Mutating a nanobody against a colicin/pyocin immunity protein

The target is a colicin/pyocin immunity protein from Betaproteobacteria, or one domain of it: MNYLTYEAYLDEVTTLLTELYDLDDDAAIKLVMDAQEAEYFSPHDDHEEMRTLERAKEDAVALYQAKQNRNQTQHKQQLRVKGKKRT

The starting binder is a 125-residue nanobody: EVQLVESGGGLVQPGGSLRLSCAASGVDLSDFRAGWFRQAPGKGREFVATHKRYGNIVRTNYADSVKGRFTISRDNAGNSVYLQMNSLRAEDTAVYYCLFQKFSFGGGVTLYRYWGQGTQVTVSS

A model of the two together, with the target as the first chain:
């Protein structure tokens, strides 16, 4: 059996975020919980064949990239509103 | 109460071997991620190896500096974790800490994390 339980899958994705990107525990938890609330993991919950170690790594990468993209957008928006403190 | 007891550290010559053990008691940690970290004087604690069992599937990971030389393993019950250290080098000198950790996703998220007290490994001529 190469398929994780749903709870083990979320634990693996969270663990990989801390291992691959040196995120602290609270940041990794927030990424996974927010994704779960947004139903990102609903197909994984419904289909055991989606809960593999290979896919868990892919999801950790994807969630981290999405986090970095949102941070860049929010930072640019804050700079425009505040008139960019450096300028 | 949870207790982690490390053993197997000591003084060894370069090229030698040691086997570290970490025994957990007080609670069943068989579904936790187990691991080893180390800390050399004046440095931060660094990752060495991890072991996680998912039913019949086992995932291990190693720091690049120890790949091919160190092997993490676990007993069948899952409450003891081991680190076989071969081809030891001076740079492996550190205090080695075992870790058991789990993120539990049920109704919310709880992090369970337990550290050992550490065992000294010294690699010296």
């Amino acid at each position: 059996m190469n398929y994780l339980t749903y709870e083990a899958y979320l634990d693996e994705v969270t663990t990989l975020l801390t291992e691959l990107y040196d995120l602290d525990d609270d940041a990794a938890i927030k990424l996974v919980m927010d994704a779960q609330e947004a139903e990102y993991f609903s197909p994984h919950d419904d289909h055991e064949e989606m809960r593999t170690l290979e896919r868990a790594k892919e999801d950790a990468v994807a969630l981290y990239q999405a986090k970095q993209n949102r941070n860049q957008t929010q930072h640019k928006q804050q700079l425009r509103v505040k008139g960019k403190k450096r300028t | 109460e949870v207790q982690l007891v490390e053993s197997g550290g000591g003084l060894v010559q370069p090229g030698g071997s040691l086997r570290l053990s970490c025994a957990a008691s007080g609670v069943d940690l068989s579904d936790f991620r187990a691991g080893w970290f180390r800390q050399a004087p004046g440095k931060g604690r660094e990752f060495v190896a991890t072991h996680k069992r998912y039913g019949n599937i086992v995932r291990t990971n190693y720091a690049d500096s120890v790949k091919g030389r160190f092997t993490i393993s676990r007993d069948n019950a899952g409450n003891s974790v081991y680190l076989q250290m071969n081809s030891l080098r001076a740079e492996d000198t550190a205090v080695y800490y075992c870790l058991f950790q789990k993120f539990s996703f049920g109704g919310g998220v709880t992090l369970y994390r337990y550290w050992g007290q550490g065992t000294q490994v010294t690699v010296s001529s």

The site is mostly helical and mixes acids (target Asp11, Glu12, Glu19 and Asp25) with hydrophobic residues (target Leu4, Leu10, Ile29, Val32, Met33 and Leu53). Numbering runs sequentially along each chain, without an antibody scheme.

Each candidate mutates the incumbent, the best binder so far, and its mutations carry forward only if it does better. All structures and binding effects are computed estimates that await experimental testing.

Is p.Arg59Leu bad news for binding?

Result: Yes, predicted binding suffers. In CDR2, Arg59 forms salt bridges with target Glu12 and Glu19 and rests against target Leu53. Leucine keeps only the hydrophobic contact, suggesting that the charge matters.

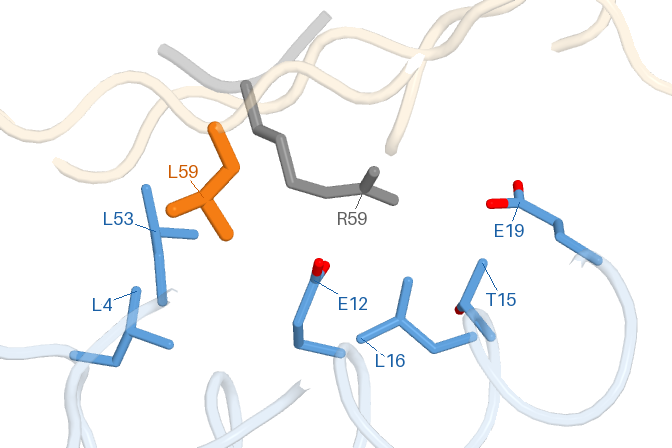
Close-up of p.Arg59Leu, old side chain gray and new orange, with target residues including Glu12, Glu19 and Leu53 in blue. Each close-up shows one of several predicted models, with close polar atoms joined by dashes; the text counts only contacts that most of the models share.

Does p.Tyr54Arg with p.Leu111Val give the target a stronger partner?

Result: No, a weaker one is predicted. Tyr54 in CDR2 lies against target Leu4, Ala8 and Leu53 and hydrogen-bonds to target Glu12, while Leu111 in CDR3 touches target Asp25. The candidate cannot be placed reliably, so its contacts offer no explanation.

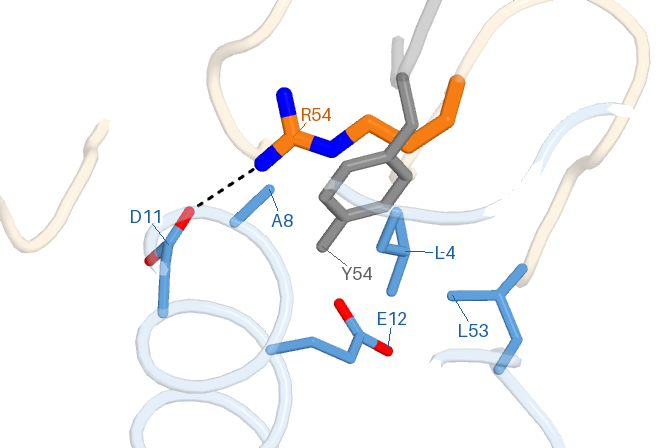
Position of p.Tyr54Arg, with target Leu4, Ala8, Glu12 and Leu53.

Is p.Gly106Val an improvement over the incumbent?

Result: No, predicted binding is on par. Gly106 in CDR3 only grazes target Glu7. Valine adds packing and a backbone hydrogen bond there, without evident benefit.

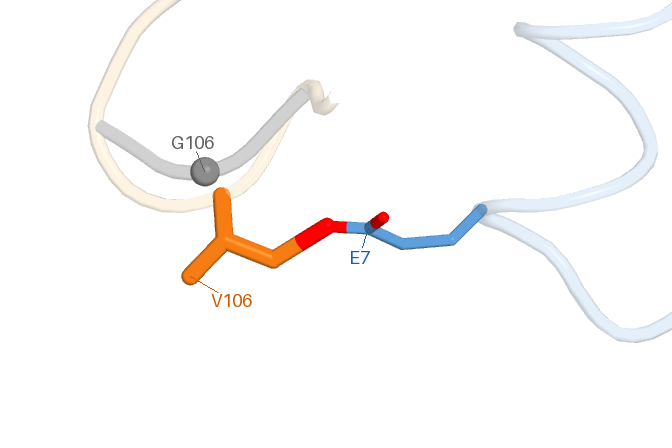
Position of p.Gly106Val, with target Glu7.

Does p.Arg53Asn with p.Tyr54Trp represent an improvement in binding?

Result: Yes, a predicted improvement, and both CDR2 mutations carry forward. Binder position 53 makes no lasting contact before or after. Trp54 loses tyrosine's hydrogen bond but still meets target Leu4, Glu12 and Leu53, and binder Ile57 now reaches target Tyr3. The larger ring may suit the leucines, but neither mutation is tested alone.

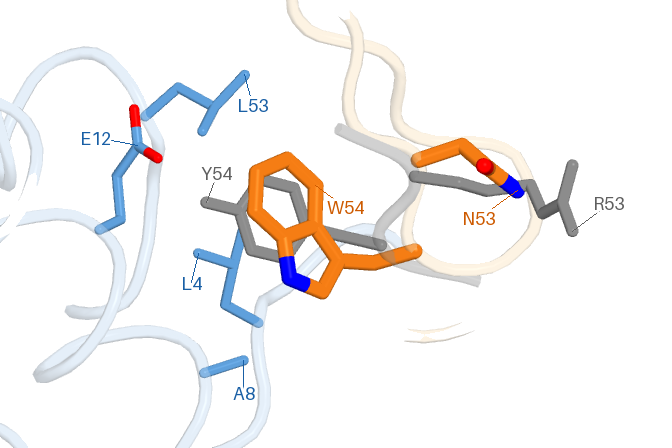
Positions of p.Tyr54Trp and p.Arg53Asn, with target Leu4, Ala8, Glu12 and Leu53.

What is the expected binding outcome of p.Phe105Tyr?

Result: Binding is expected to improve, and this becomes the incumbent. The CDR3 ring stays against target Leu10, Asp11 and Val32 and gains a hydrogen bond to target Thr14. The hydroxyl seems to add a polar anchor without sacrificing packing.

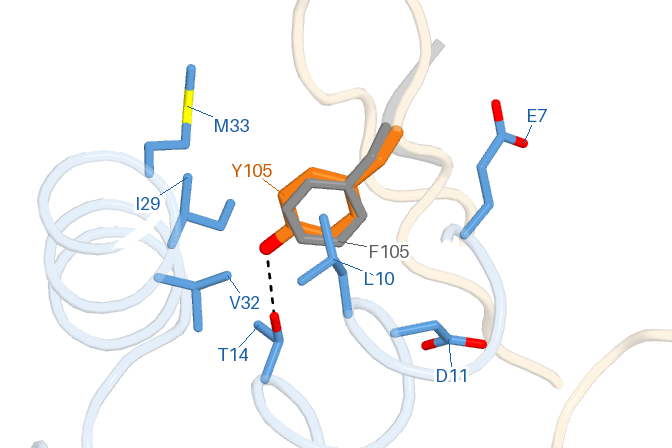
Position of p.Phe105Tyr, with target Leu10, Asp11, Thr14 and Val32.

Is p.Phe103Leu with p.Gly108Leu bad news for binding?

Result: Yes, predicted binding suffers badly. Phe103 in CDR3 spans target Asp11, Thr14, Thr15, Asp25 and Ile29. Leucine loses target Thr15 and Asp25, plus a backbone hydrogen bond to target Asp11. Binder position 108 gives up a faint touch on target Met33. Losing the ring is a plausible cause, though not an isolated one.

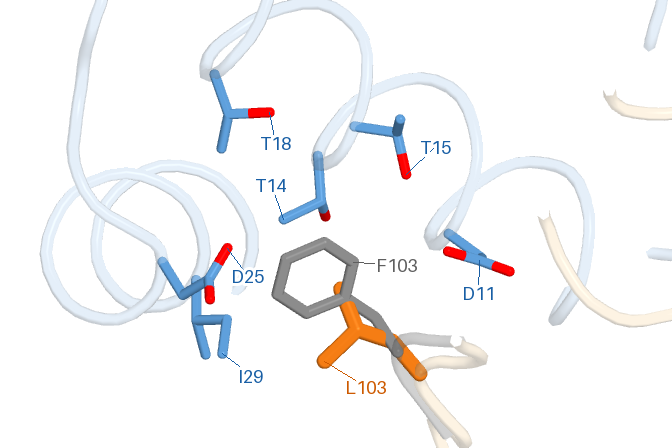
Position of p.Phe103Leu, with target Asp11, Thr14, Thr15, Asp25 and Ile29.

Does p.Phe103Arg with p.Leu111Tyr give the target a stronger partner?

Result: No, a far weaker one is predicted. Arg103 gains salt bridges to target Asp11 and Asp25 but loses the backbone bond and its contact with target Ile29. Tyr111 leaves target Asp25 for Asp26 and Ile29, and binder Trp54 and Tyr105 shift their contacts. The new charge pairs apparently cannot repay the disturbed packing.

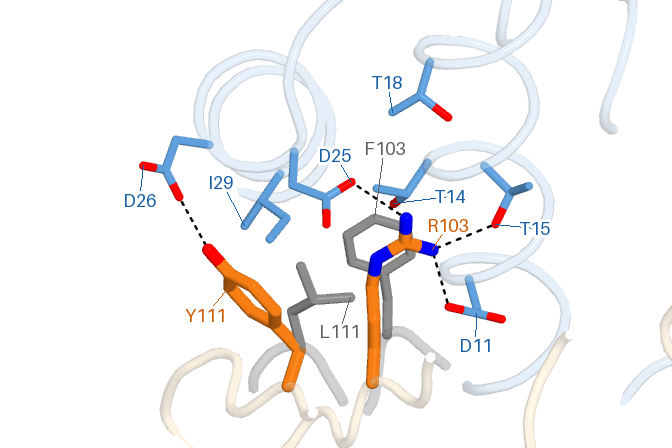
Positions of p.Phe103Arg and p.Leu111Tyr, with target Asp11, Asp25, Asp26 and Ile29.

Is p.Arg33Tyr an improvement over the incumbent?

Result: Yes, a large predicted improvement, which carries forward. Arg33 in CDR1 has a salt bridge to target Glu12 and a hydrogen bond to target Thr15. Tyrosine instead hydrogen-bonds to both the side chain and backbone of target Glu12 and lies against target Asp11 and Thr15. Binder Phe47 and Thr50 also engage target Glu19. Fit appears to outweigh charge here.

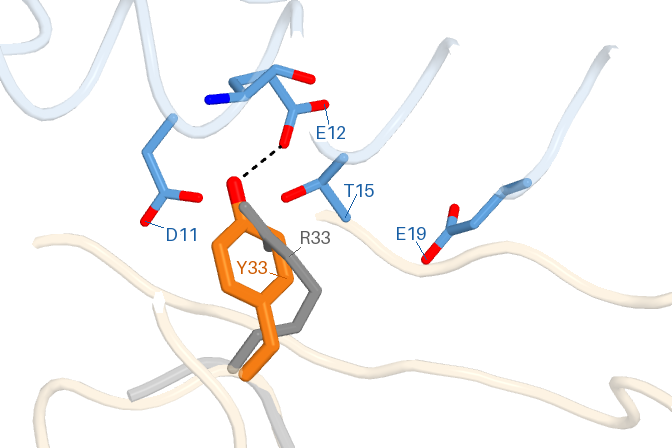
Position of p.Arg33Tyr, with target Asp11, Glu12, Thr15 and Glu19.

Does p.Thr50Leu with p.Phe103Leu represent an improvement in binding?

Result: No, a large predicted regression. Leu50 in CDR2 cannot keep threonine's hydrogen bond to target Glu19, and Leu103 again loses the backbone bond to target Asp11. Binder Tyr33 also loses its bonds to target Glu12, although binder Lys52 gains salt bridges. Either mutation could be responsible.

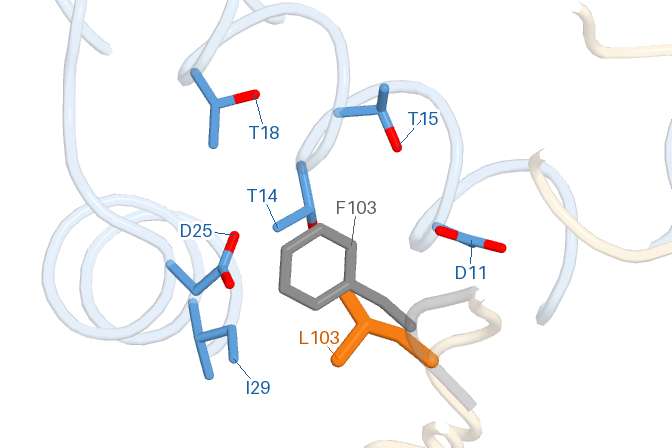
Position of p.Phe103Leu, with target Asp11, Thr14 and Ile29.

What is the expected binding outcome of p.Val109Tyr?

Result: Sharply diminished binding is expected. Both side chains at this CDR3 position meet target Ile29 and Met33, but binder Tyr105 now loses its packing against target Glu7 and Asp11. The extra bulk may displace the loop.

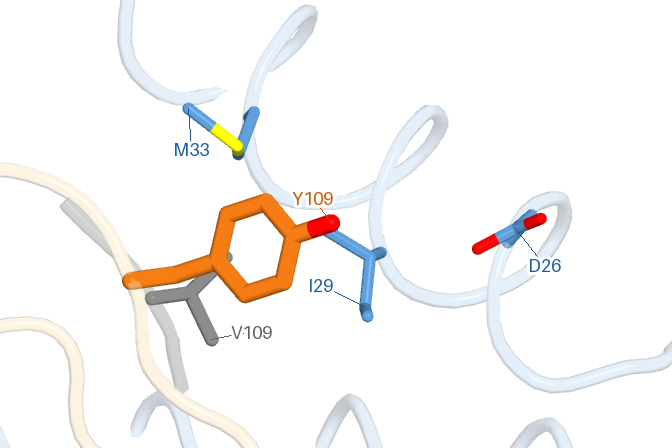
Position of p.Val109Tyr, with target Asp26, Ile29 and Met33.

Is p.Tyr105Arg bad news for binding?

Result: Yes, predicted binding falls steeply. In the incumbent, Tyr105 covers target Glu7, Leu10, Asp11, Val32 and Met33 and bonds to target Thr14. The arginine candidate has no trustworthy modelled placement, so a mismatch between its charge and this partly hydrophobic patch is only an inference.

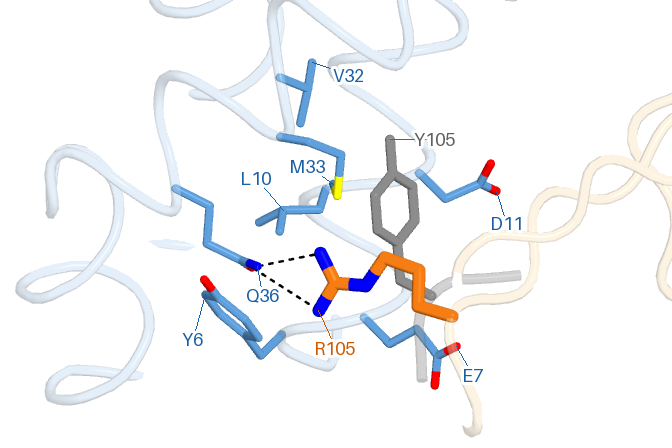
Position of p.Tyr105Arg, with target Glu7, Leu10, Asp11, Val32 and Met33.

Does p.Arg113Gly give the target a stronger partner?

Result: No, a much weaker one is predicted. Glycine removes this CDR3 residue's salt bridge to target Asp25, and binder Trp54, Ile57 and Arg59 each lose some packing. The bridge may help to orient the whole nanobody.

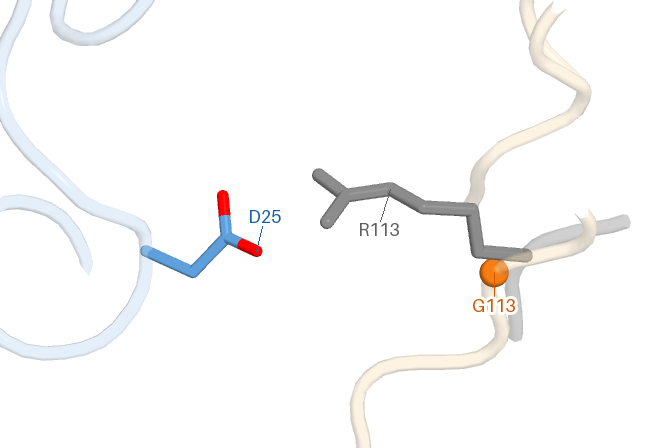
Position of p.Arg113Gly, with target Asp25.

Is p.Arg59Ile an improvement over the incumbent?

Result: No, it is predicted to be a long step backward. Like leucine, isoleucine keeps target Leu53 but forfeits the salt bridges to target Glu12 and Glu19. Binder Tyr33, Phe47 and Thr50 lose contacts with those acids too, so arginine probably supports a wider network.

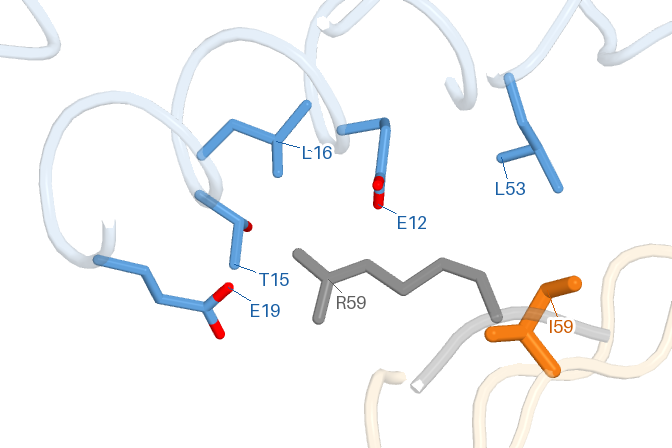
Position of p.Arg59Ile, with target Glu12, Glu19 and Leu53.

Does p.Val58Met with p.Val109Trp represent an improvement in binding?

Result: No, a severe predicted regression. Position 58 in CDR2 only brushes target Leu53 either way. Trp109 adds target Val32 to its contacts, but binder Tyr105 again loses target Asp11. The resemblance to p.Val109Tyr suggests crowding, though the methionine may contribute.

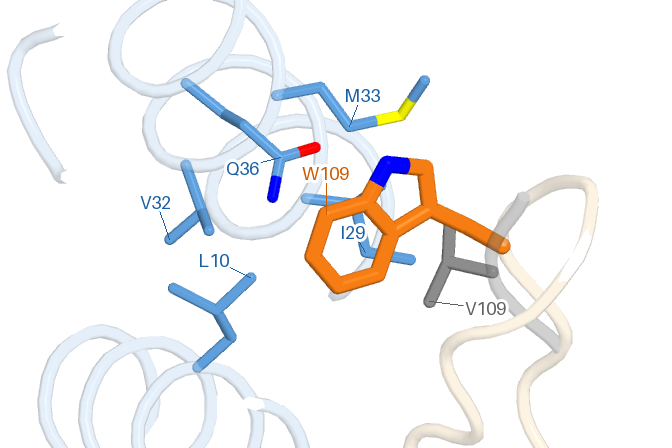
Position of p.Val109Trp, with target Ile29, Val32 and Met33.

What is the expected binding outcome of p.Phe103Trp?

Result: Diminished binding is expected. Tryptophan retains phenylalanine's contacts and reaches target Asp25, which binder Leu111 then loses. The larger ring may intrude on its neighbour.

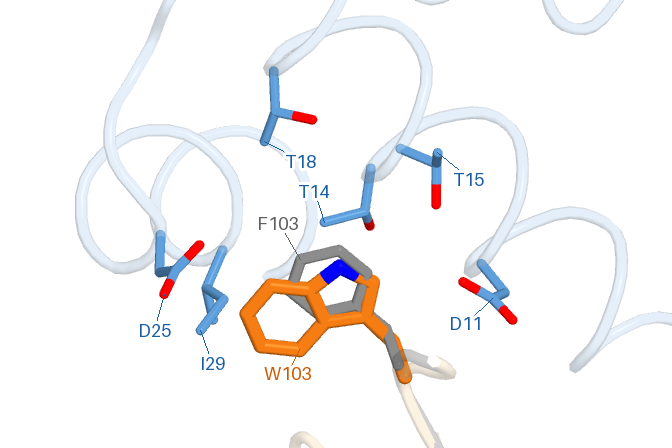
Position of p.Phe103Trp, with target Asp11, Thr14, Asp25 and Ile29.

Is p.Asn56Gln bad news for binding?

Result: No, the prediction is neutral, and the incumbent stays. Asn56 in CDR2 hydrogen-bonds to target Asn2, while the longer glutamine finds no stable partner. That bond, near the end of the target chain, seems dispensable.

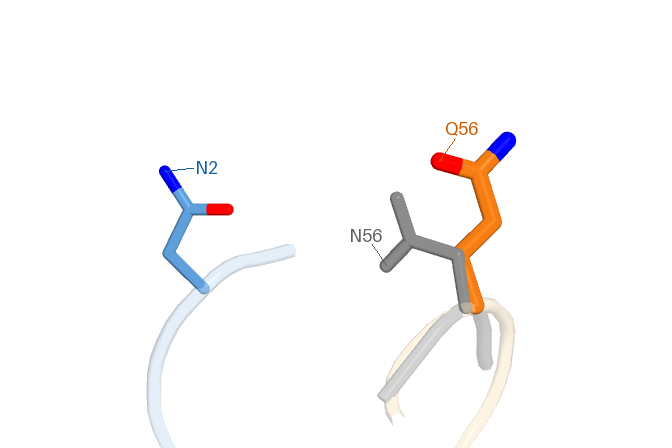
Position of p.Asn56Gln, with target Asn2.

Does p.Tyr33Ser give the target a stronger partner?

Result: No, a weaker one is predicted. Serine only skims target Thr15 and Glu19, losing tyrosine's packing and its bonds to target Glu12. Binder Lys52 gains salt bridges to target Asp11 and Glu12, which apparently cannot replace the ring and its reach.

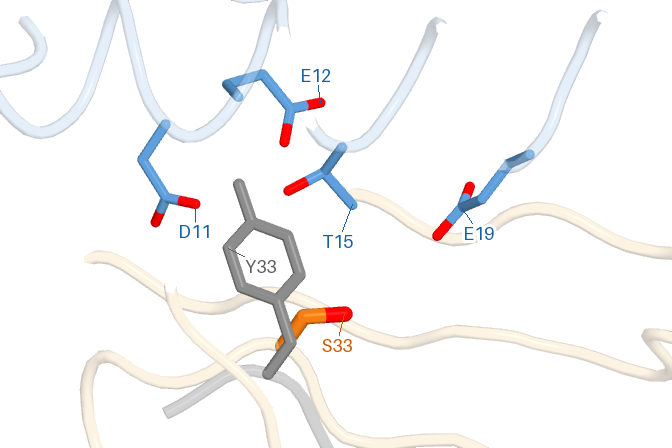
Position of p.Tyr33Ser, with target Asp11, Glu12, Thr15 and Glu19.

Is p.Asn56Ser an improvement over the incumbent?

Result: No, predicted binding is on par. Serine preserves the hydrogen bond to target Asn2. Since keeping and losing that bond give similar outcomes, this position looks tolerant.

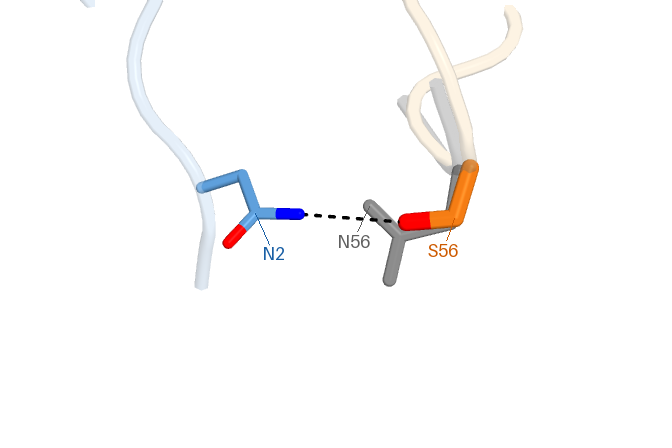
Position of p.Asn56Ser, with target Asn2.

The best design overall carries p.Arg33Tyr, p.Arg53Asn, p.Tyr54Trp and p.Phe105Tyr. Its interface is confidently modelled, and its predicted binding is far better than the starting design's.

Final sequence: EVQLVESGGGLVQPGGSLRLSCAASGVDLSDFYAGWFRQAPGKGREFVATHKNWGNIVRTNYADSVKGRFTISRDNAGNSVYLQMNSLRAEDTAVYYCLFQKFSYGGGVTLYRYWGQGTQVTVSS

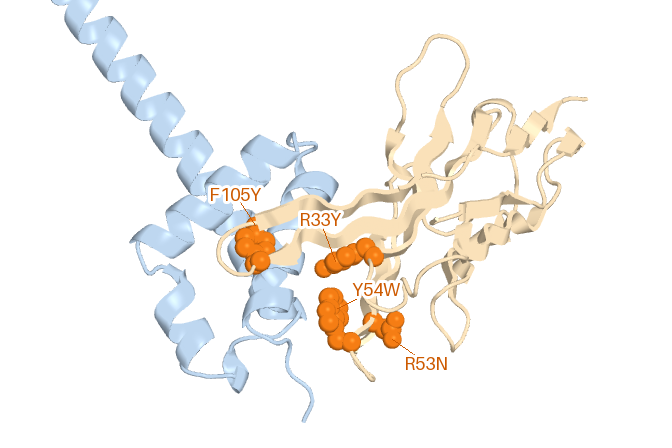
The whole final complex, target pale blue and binder pale orange, with side chains that differ from the start as orange spheres.

Against this target, the predictions favor well-fitted rings along the helix bearing target Asp11 and Glu12. On the binder, that means tyrosines at 33 and 105, which both pack and hydrogen-bond, and phenylalanine at 103. Tryptophan at 54, beside the target's leucines, is favored in combination with Asn53. The predictions also favor arginine at 59 for target Glu12 and Glu19, arginine at 113 for target Asp25, and a compact valine at 109 against target Ile29 and Met33.

They argue against removing those arginines, enlarging binder positions 103 or 109, or shrinking 33. Nor does an acidic site reward positive charge everywhere, since tyrosine outperforms arginine at both 33 and 105. Binder positions 56 and 106 tolerate the mutations tried but offer no predicted gain.